The starting design is a nanobody of 125 residues, and its target is a dTTP/UTP pyrophosphatase from Bacteroidota. The nanobody lies across a target helix, the loop leading into it and a neighbouring strand. All structures and binding outcomes here are computational estimates, and none has been measured.

Target sequence: MDILNQKLVLASKSPRRSQLLRQAGFSFDIRPLDVPEDYPPEIDPLEVAPFLAKKKADGGKHLLQEGEILLTADSVVILNGKIYEKPQGQEDAHRILRQLSGNVHTVVTGVCLSDGQREKVFAGHSKVHFGELSEEEIAYYVEACKPYDKAGAYAIQEWIGLCKIHKIEGTYANIMGLPVDLVYAELAGFLKA

Starting design: QVQLVESGGGSVQAGGSLRLSCAASGYTSFIQTLGWFRQAPGKEREGVAALITSDGSTYYADSVKGRFTVSLDNAKNTVYLQMNSLKPEDTALYYCAARLISLNPRLPEDKYSYWGQGTQVTVSA

Modelled complex:
Amino acid sequence: MDILNQKLVLASKSPRRSQLLRQAGFSFDIRPLDVPEDYPPEIDPLEVAPFLAKKKADGGKHLLQEGEILLTADSVVILNGKIYEKPQGQEDAHRILRQLSGNVHTVVTGVCLSDGQREKVFAGHSKVHFGELSEEEIAYYVEACKPYDKAGAYAIQEWIGLCKIHKIEGTYANIMGLPVDLVYAELAGFLKA
Amino acid sequence: QVQLVESGGGSVQAGGSLRLSCAASGYTSFIQTLGWFRQAPGKEREGVAALITSDGSTYYADSVKGRFTVSLDNAKNTVYLQMNSLKPEDTALYYCAARLISLNPRLPEDKYSYWGQGTQVTVSA
């Protein structure tokens, strides 16, 4: 498969993103990148993840060797027009999970592909239907999984996703951090240009 | 913040031509899709044409294909809609729209985040 043989450079420290690419059979190296994650305060929340993916790509072009394609990504959790970031501690994780409880939120993962001259920015969109979470369930999950490094204070592959998420619209991989179906399709188009 | 300003609307006889312009400002290097939409009196707004900034690919509604051409001047951050062989049915308020991703599908209006104020095109029989 020519698409899978294309050498990608994943500029992400996310073990979930590298695992997804590996499971999908992509050829890639990991070269972490440290780019400021600020964004315009009036930006539409649906645009934040693709904005940050492109910002990372702009800052990461120097990582490329000849024949490589840079892959950057960013994920956000959105409910009622608000972006939910990583919690600032145990109390904040409880607060965020109470707000997501019984609601439908959107996960947007923005992706940028770049060869240093050309680029393509795209995004996966998934809706996540949370069941009602009791205070006991929140306390159990936060203590067991310590989701402080996760936007929205949860990861779908953990206990809370298995037991308390009853429906998704869109792809599971997008919620985990990388819409690999879109990466595959967009890379095919990128290579034909 | 991305801002879009349309111009170039006006009145023309059937069979004539007009060129619409949409000047973009604010974070313009982040724009990945530019689109043209229109709304005729008593009708819902519909997609007319779109352009993907990264590769220049263009897309058209069937009703305008072969008559309308969308193009981009990167140096001026301006997208154009060249409208030839105009028909009375093309009478509408025309809007420019933008998105920070390369859209697929490209014409549904619910996919766009930024909108201009519109410019009126009137085609008399």

Numbering runs sequentially along each chain and follows no antibody scheme. From the binder's CDR1, Y27 rests on the target loop at P40, F30 meets the helix, and Q32 reaches the strand. S54 in CDR2 hydrogen-bonds to the backbone of target E119. In CDR3, R99, L100, S113 and Y114 gather around E47 of the target helix, I101 spans helix and strand, and S102 pairs its backbone with that of target V121. Each step modifies the best design so far, the incumbent.

Step 1 makes two substitutions, L to F at position 100 and P to G at position 105. The variant's predicted interaction gains strength over the starting design. Binder L100 lies against target E47 and F51, with a backbone hydrogen bond to E47. F100 keeps all of this and also reaches target I43, so the larger ring plausibly covers more hydrophobic surface. Position 105 has no lasting target contact in either form, although glycine could let the loop settle differently. Elsewhere, binder Y114 gains a hydrogen bond to the backbone of target D44, and binder R106 no longer sits near the like charge of target K120. Neither substitution can be credited alone, and both are carried forward.

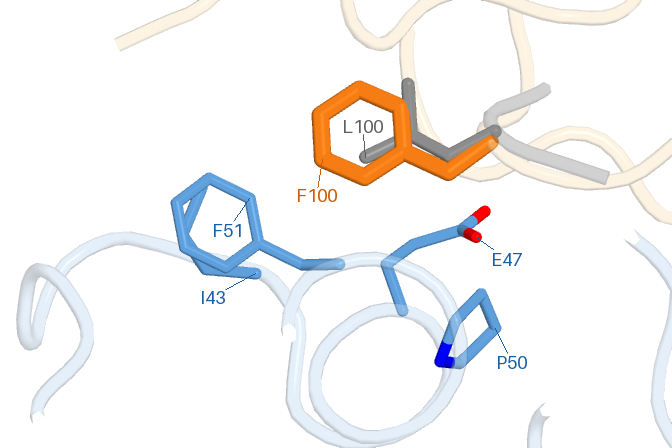
L to F at position 100, with the old side chain in gray, the new one in orange and target I43, E47, P50 and F51 in blue. The close-ups each come from a single predicted structure, whose polar contacts are dashed; some don't hold up in repeat predictions, and the text doesn't count them.

In step 2, introduce I to L at position 101 and what you get is a decline in predicted binding. In the incumbent, I101 touches target P50 and F122. Leucine touches these as well as V121 and A123, and binder S113 gains a hydrogen bond to target D44. The contacts do not explain the decline, though isoleucine's branching near the backbone may suit the loop better. I101 stays.

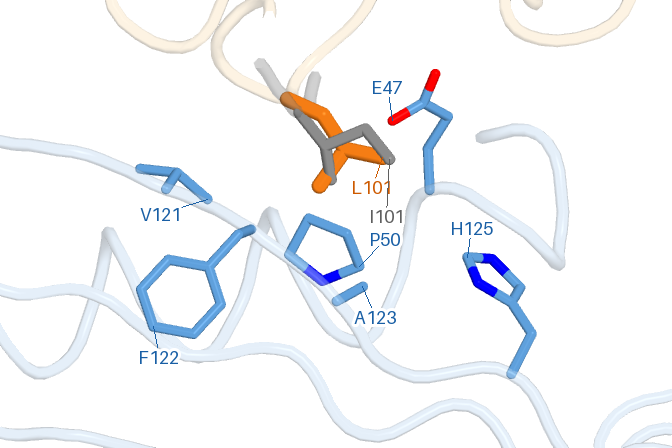
I to L at position 101, among target P50, V121, F122 and A123.

Carrying Q to W at position 32, the modelled complex of step 3 appears far less stable than the incumbent. Binder Q32 hydrogen-bonds to target E119 and leans on V121. With tryptophan, the binder cannot be placed reliably, so there are no new contacts to read. A bulky ring probably fits poorly where a slim amide meets the strand. The substitution is dropped.

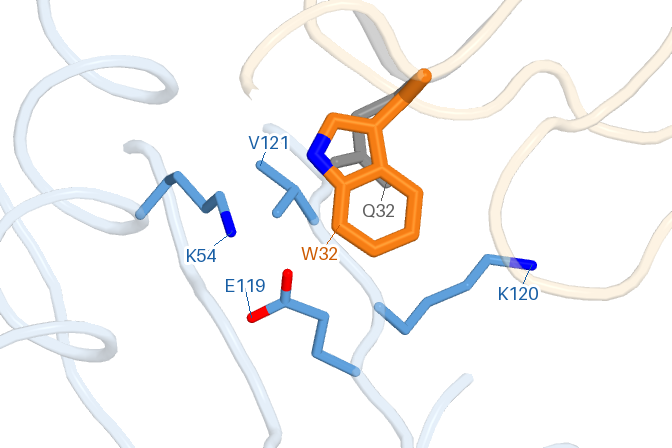
Q to W at position 32, beside target K54, E119, K120 and V121.

As far as predicted binding goes, step 4, F to Q at position 30, is highly detrimental. Binder F30 lies against F51, K54 and K55 of the target helix, while glutamine keeps F51 and K54 but loses K55. Lysine has a long hydrocarbon stem beneath its charge, so this patch is greasier than its sequence suggests, and a polar amide is likely a poor replacement for the ring. F30 is kept.

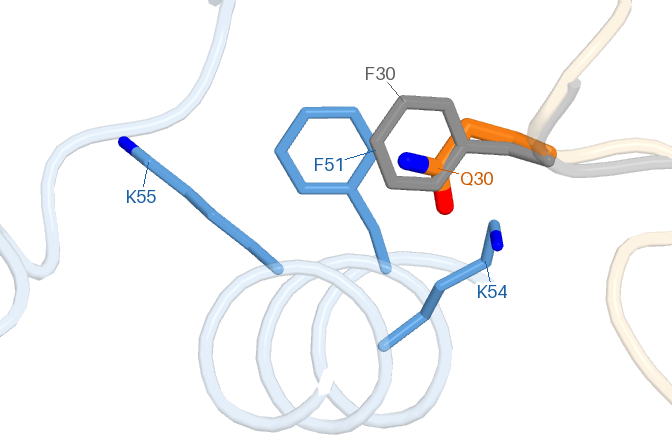
F to Q at position 30, against target F51, K54 and K55.

If the binder takes R to K at position 99 and F to L at position 100, as in step 5, it is expected to bind less strongly. K99 preserves arginine's packing and salt bridge with target E47 but loses its hydrogen bond to target H125. L100 holds on to target E47 and F51 but gives up I43. This agrees with the idea from step 1 that the ring's reach matters, although the two losses cannot be separated here. Neither substitution is retained.

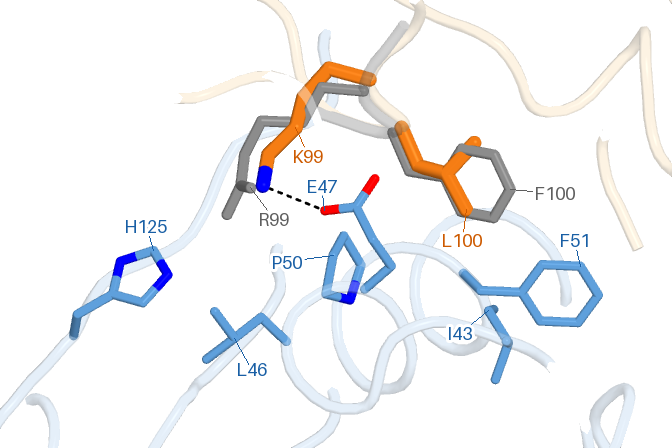
R to K at position 99 and F to L at position 100, with target I43, E47, F51 and H125.

Step 6 pairs F to Y at position 30 with I to N at position 101, and the computed interaction loses a great deal of strength against the incumbent. No dependable pose emerges. Both substitutions put polar groups where nonpolar side chains sat, F30 on target F51, K54 and K55, and I101 on target P50 and F122. Burying a hydroxyl or amide without a partner is costly, so either could be responsible. The incumbent stands.

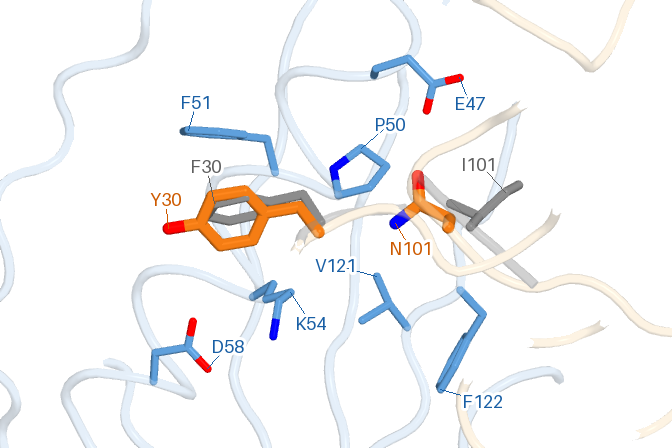
F to Y at position 30 and I to N at position 101, laid onto the earlier design's pose near target P50, F51, K54 and F122.

Introduce F to S at position 30 and F to V at position 100, and step 7 gives a steep decline in predicted binding. The incumbent's two rings both touch target F51, with F30 extending to K54 and K55, and F100 to I43 and E47. The variant's placement is uncertain, but shrinking both rings presumably removes much of the packing on the helix. Both substitutions are discarded.

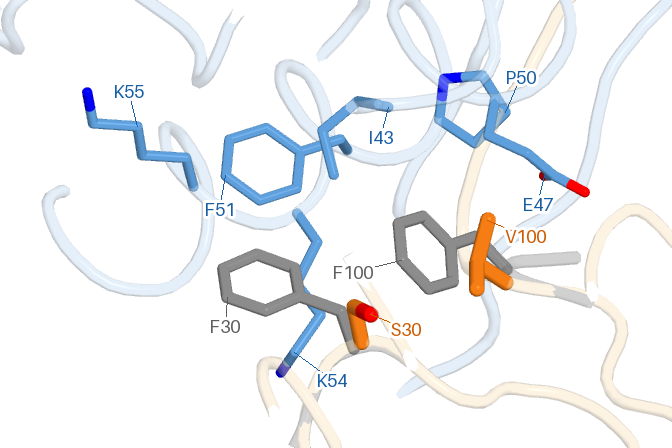
F to S at position 30 and F to V at position 100, superimposed on the earlier design's pose with target I43, E47, F51, K54 and K55.

With Q to R at position 32 and F to L at position 100, the modelled complex of step 8 appears much less stable than the incumbent. Again there is no trustworthy pose. The substitutions remove the amide that bonds to target E119 and the ring that reaches target I43. Arginine might seem a natural partner for glutamate, but a salt bridge needs suitable geometry as well as opposite charges. Since leucine at 100 allows a defined pose in step 5, suspicion falls mainly on arginine, without proof. The incumbent is unchanged.

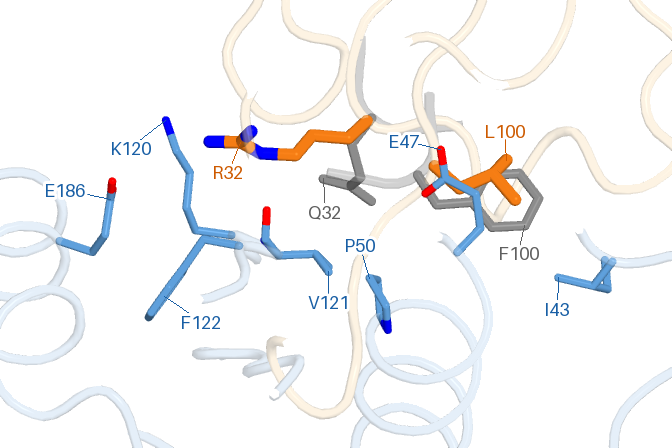
Q to R at position 32 and F to L at position 100, laid onto the earlier design's pose with target I43, E47, K120 and V121.

For binding the target, step 9, S to R at position 113, is predicted to be about neutral. Binder S113 touches target D44 and E47 and hydrogen-bonds to E47. Arginine still touches both, adds target L46, and trades that hydrogen bond for a salt bridge with D44. The gains may simply offset the lost bond and the cost of ordering a long side chain. With no clear advantage to the change, serine remains.

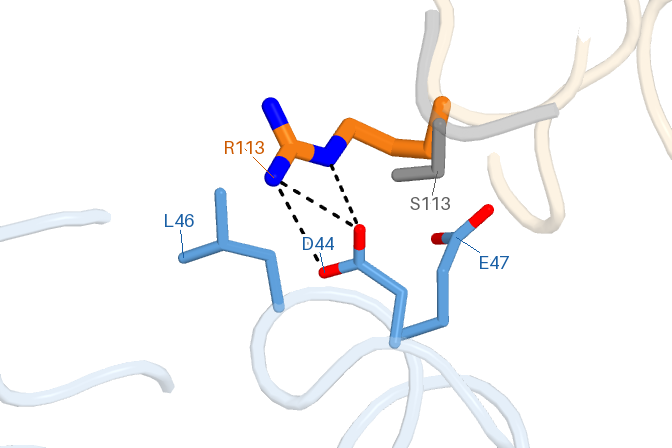
S to R at position 113, beside target D44, L46 and E47.

If the binder is given F to S at position 30, as in step 10, it is expected to bind less strongly. Where the ring covers target F51, K54 and K55, serine only grazes F51 and K54. A new contact between binder Q1 and target E42 does not make up the difference. The penalty is milder than with glutamine, so lost packing is probably only part of the story: a small polar group may be easier to accommodate here than a larger one. F30 stays.

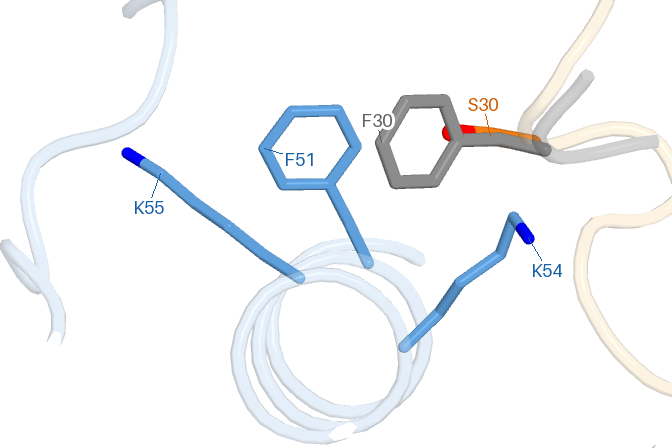
F to S at position 30, facing target F51, K54 and K55.

Step 11 combines Q to A at position 32 with D to Y at position 55, and the predicted interaction is far weaker than the incumbent's. Alanine loses both the hydrogen bond to target E119 and the contact with V121. Binder D55 has no persistent target contact, whereas Y55 lies against target K120 and F190. That new packing either fails to compensate or is itself unhelpful. Every replacement of Q32 so far accompanies a large loss, which suggests that its length and hydrogen bonding both matter. The pair is dropped.

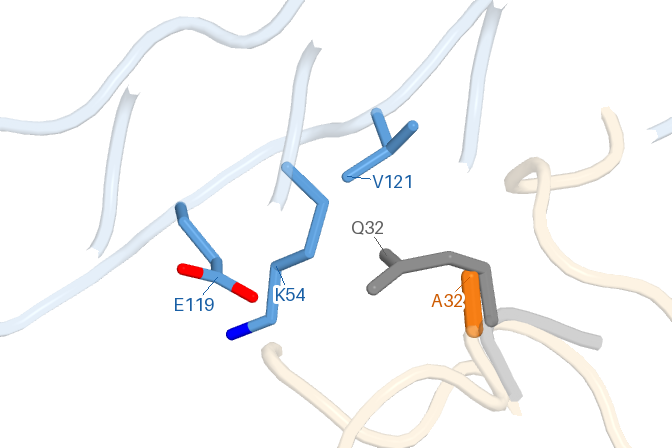
Q to A at position 32, near target K54, E119 and V121.

In step 12, introduce R to T at position 99 and what you get is an improvement in predicted binding. Arginine lies along target E47, forms a salt bridge with it and hydrogen-bonds to target H125. Threonine replaces these with a hydrogen bond to E47, while binder Q1 gains contact with target E42. The contacts alone do not account for the gain. One possibility is that a short side chain satisfies E47 at less cost in flexibility and desolvation. T99 joins F100 and G105 in the new incumbent.

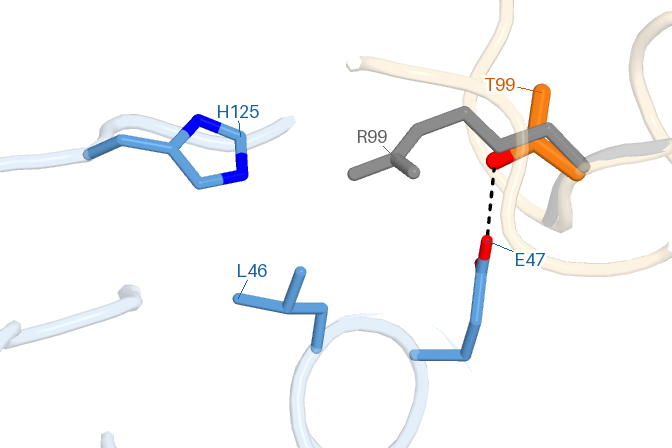
R to T at position 99, with target L46, E47 and H125.

Step 13 applies F to S at position 30 to this new incumbent, and the modelled complex appears less stable. As before, serine loses target K55 and merely brushes F51 and K54. Binder Y27 also loses the packing against target E42 that it has in the incumbent. The same result in two backgrounds strengthens the case for the ring, which is retained.

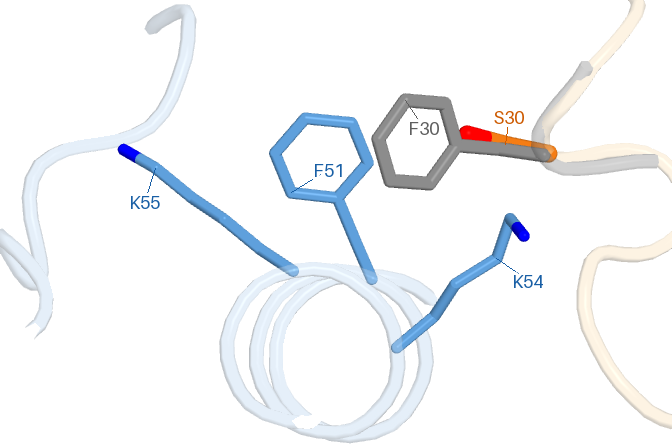
F to S at position 30, shown with target F51, K54 and K55.

As far as computed binding goes, step 14, S to E at position 54 with Y to N at position 114, is strongly detrimental. Binder E54 touches target R118 and E119, but it loses serine's hydrogen bond to the E119 backbone and brings a negative charge near that glutamate. Binder Y114 lies on target D44 and E47 and bonds to the D44 backbone, whereas asparagine hardly reaches E47. At target E42, binder Q1 gains a backbone hydrogen bond and Y27 loses its packing. Separate parts of the interface suffer at once, so the blame cannot be assigned. Neither substitution is kept.

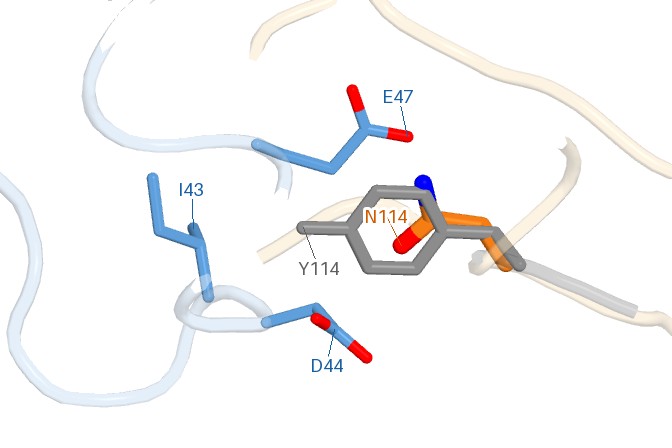
Y to N at position 114, beside target I43, D44 and E47.

If the binder takes F to V at position 100 and I to L at position 101, as in step 15, it is expected to bind less strongly. Valine keeps the backbone hydrogen bond and packing with target E47 and picks up P50, but loses I43 and F51. Leucine retains target P50 and F122 but misses A123, which I101 touches in this incumbent. Binder S113 and Y114 gain hydrogen bonds to target D44 and E47 respectively, yet Y114 loses its packing on D44 and binder Y27 lets go of target E42. Poorer hydrophobic fit is a reasonable reading, though either substitution could contribute. The incumbent stays.

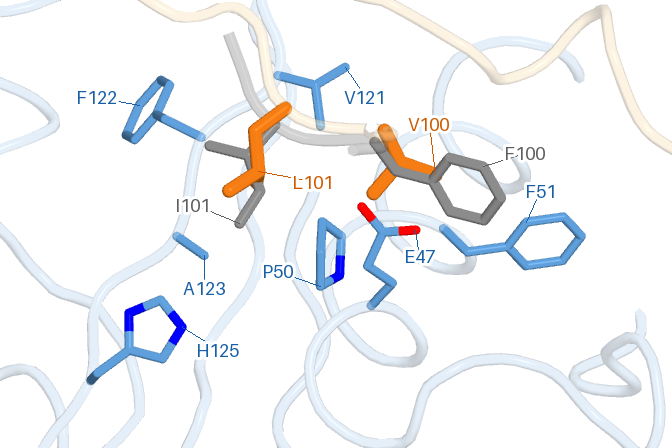
F to V at position 100 and I to L at position 101, among target E47, P50, F51, F122 and A123.

The best design overall is the one from step 12, carrying R to T at position 99, L to F at position 100 and P to G at position 105. It is predicted to bind far better than the starting design, and its interface is modelled with confidence.

Final design: QVQLVESGGGSVQAGGSLRLSCAASGYTSFIQTLGWFRQAPGKEREGVAALITSDGSTYYADSVKGRFTVSLDNAKNTVYLQMNSLKPEDTALYYCAATFISLNGRLPEDKYSYWGQGTQVTVSA

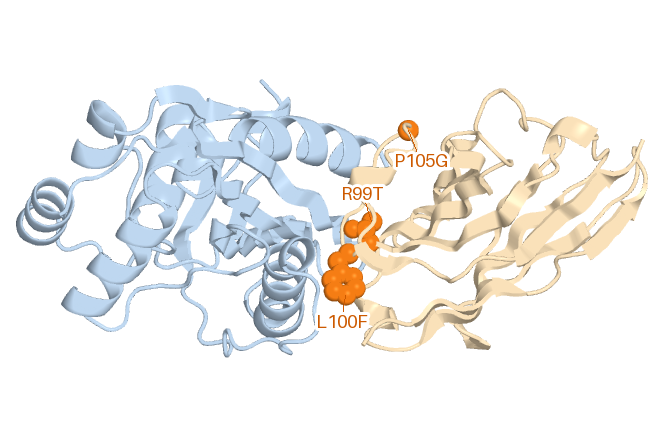
The whole final complex, with the target in pale blue, the binder in pale orange and the side chains that differ from the start as orange spheres.

Against this target, the predictions favor hydrophobic cover for the helix, bordered by well-fitted hydrogen bonds. The cover comes from phenylalanine at binder position 30, on target F51, K54 and K55; phenylalanine at 100, on target I43, E47 and F51; and isoleucine at 101, on target P50, F122 and A123. Single substitutions support the choices at 30 and 101, while the evidence for 100 comes only from paired ones.

Around target E47, the predictions prefer threonine to arginine at binder position 99, and arginine at 113 offers no clear gain over serine, so an acidic patch need not be met with positive charge. On the strand they favor glutamine at 32, bonded to target E119. The best design also keeps binder S54, S102 and Y114 bonded to the target backbone, although none is tested alone. The predictions argue against polar replacements on the hydrophobic patches, shrinking the aromatic rings, and exchanging Q32 for a much larger or smaller side chain.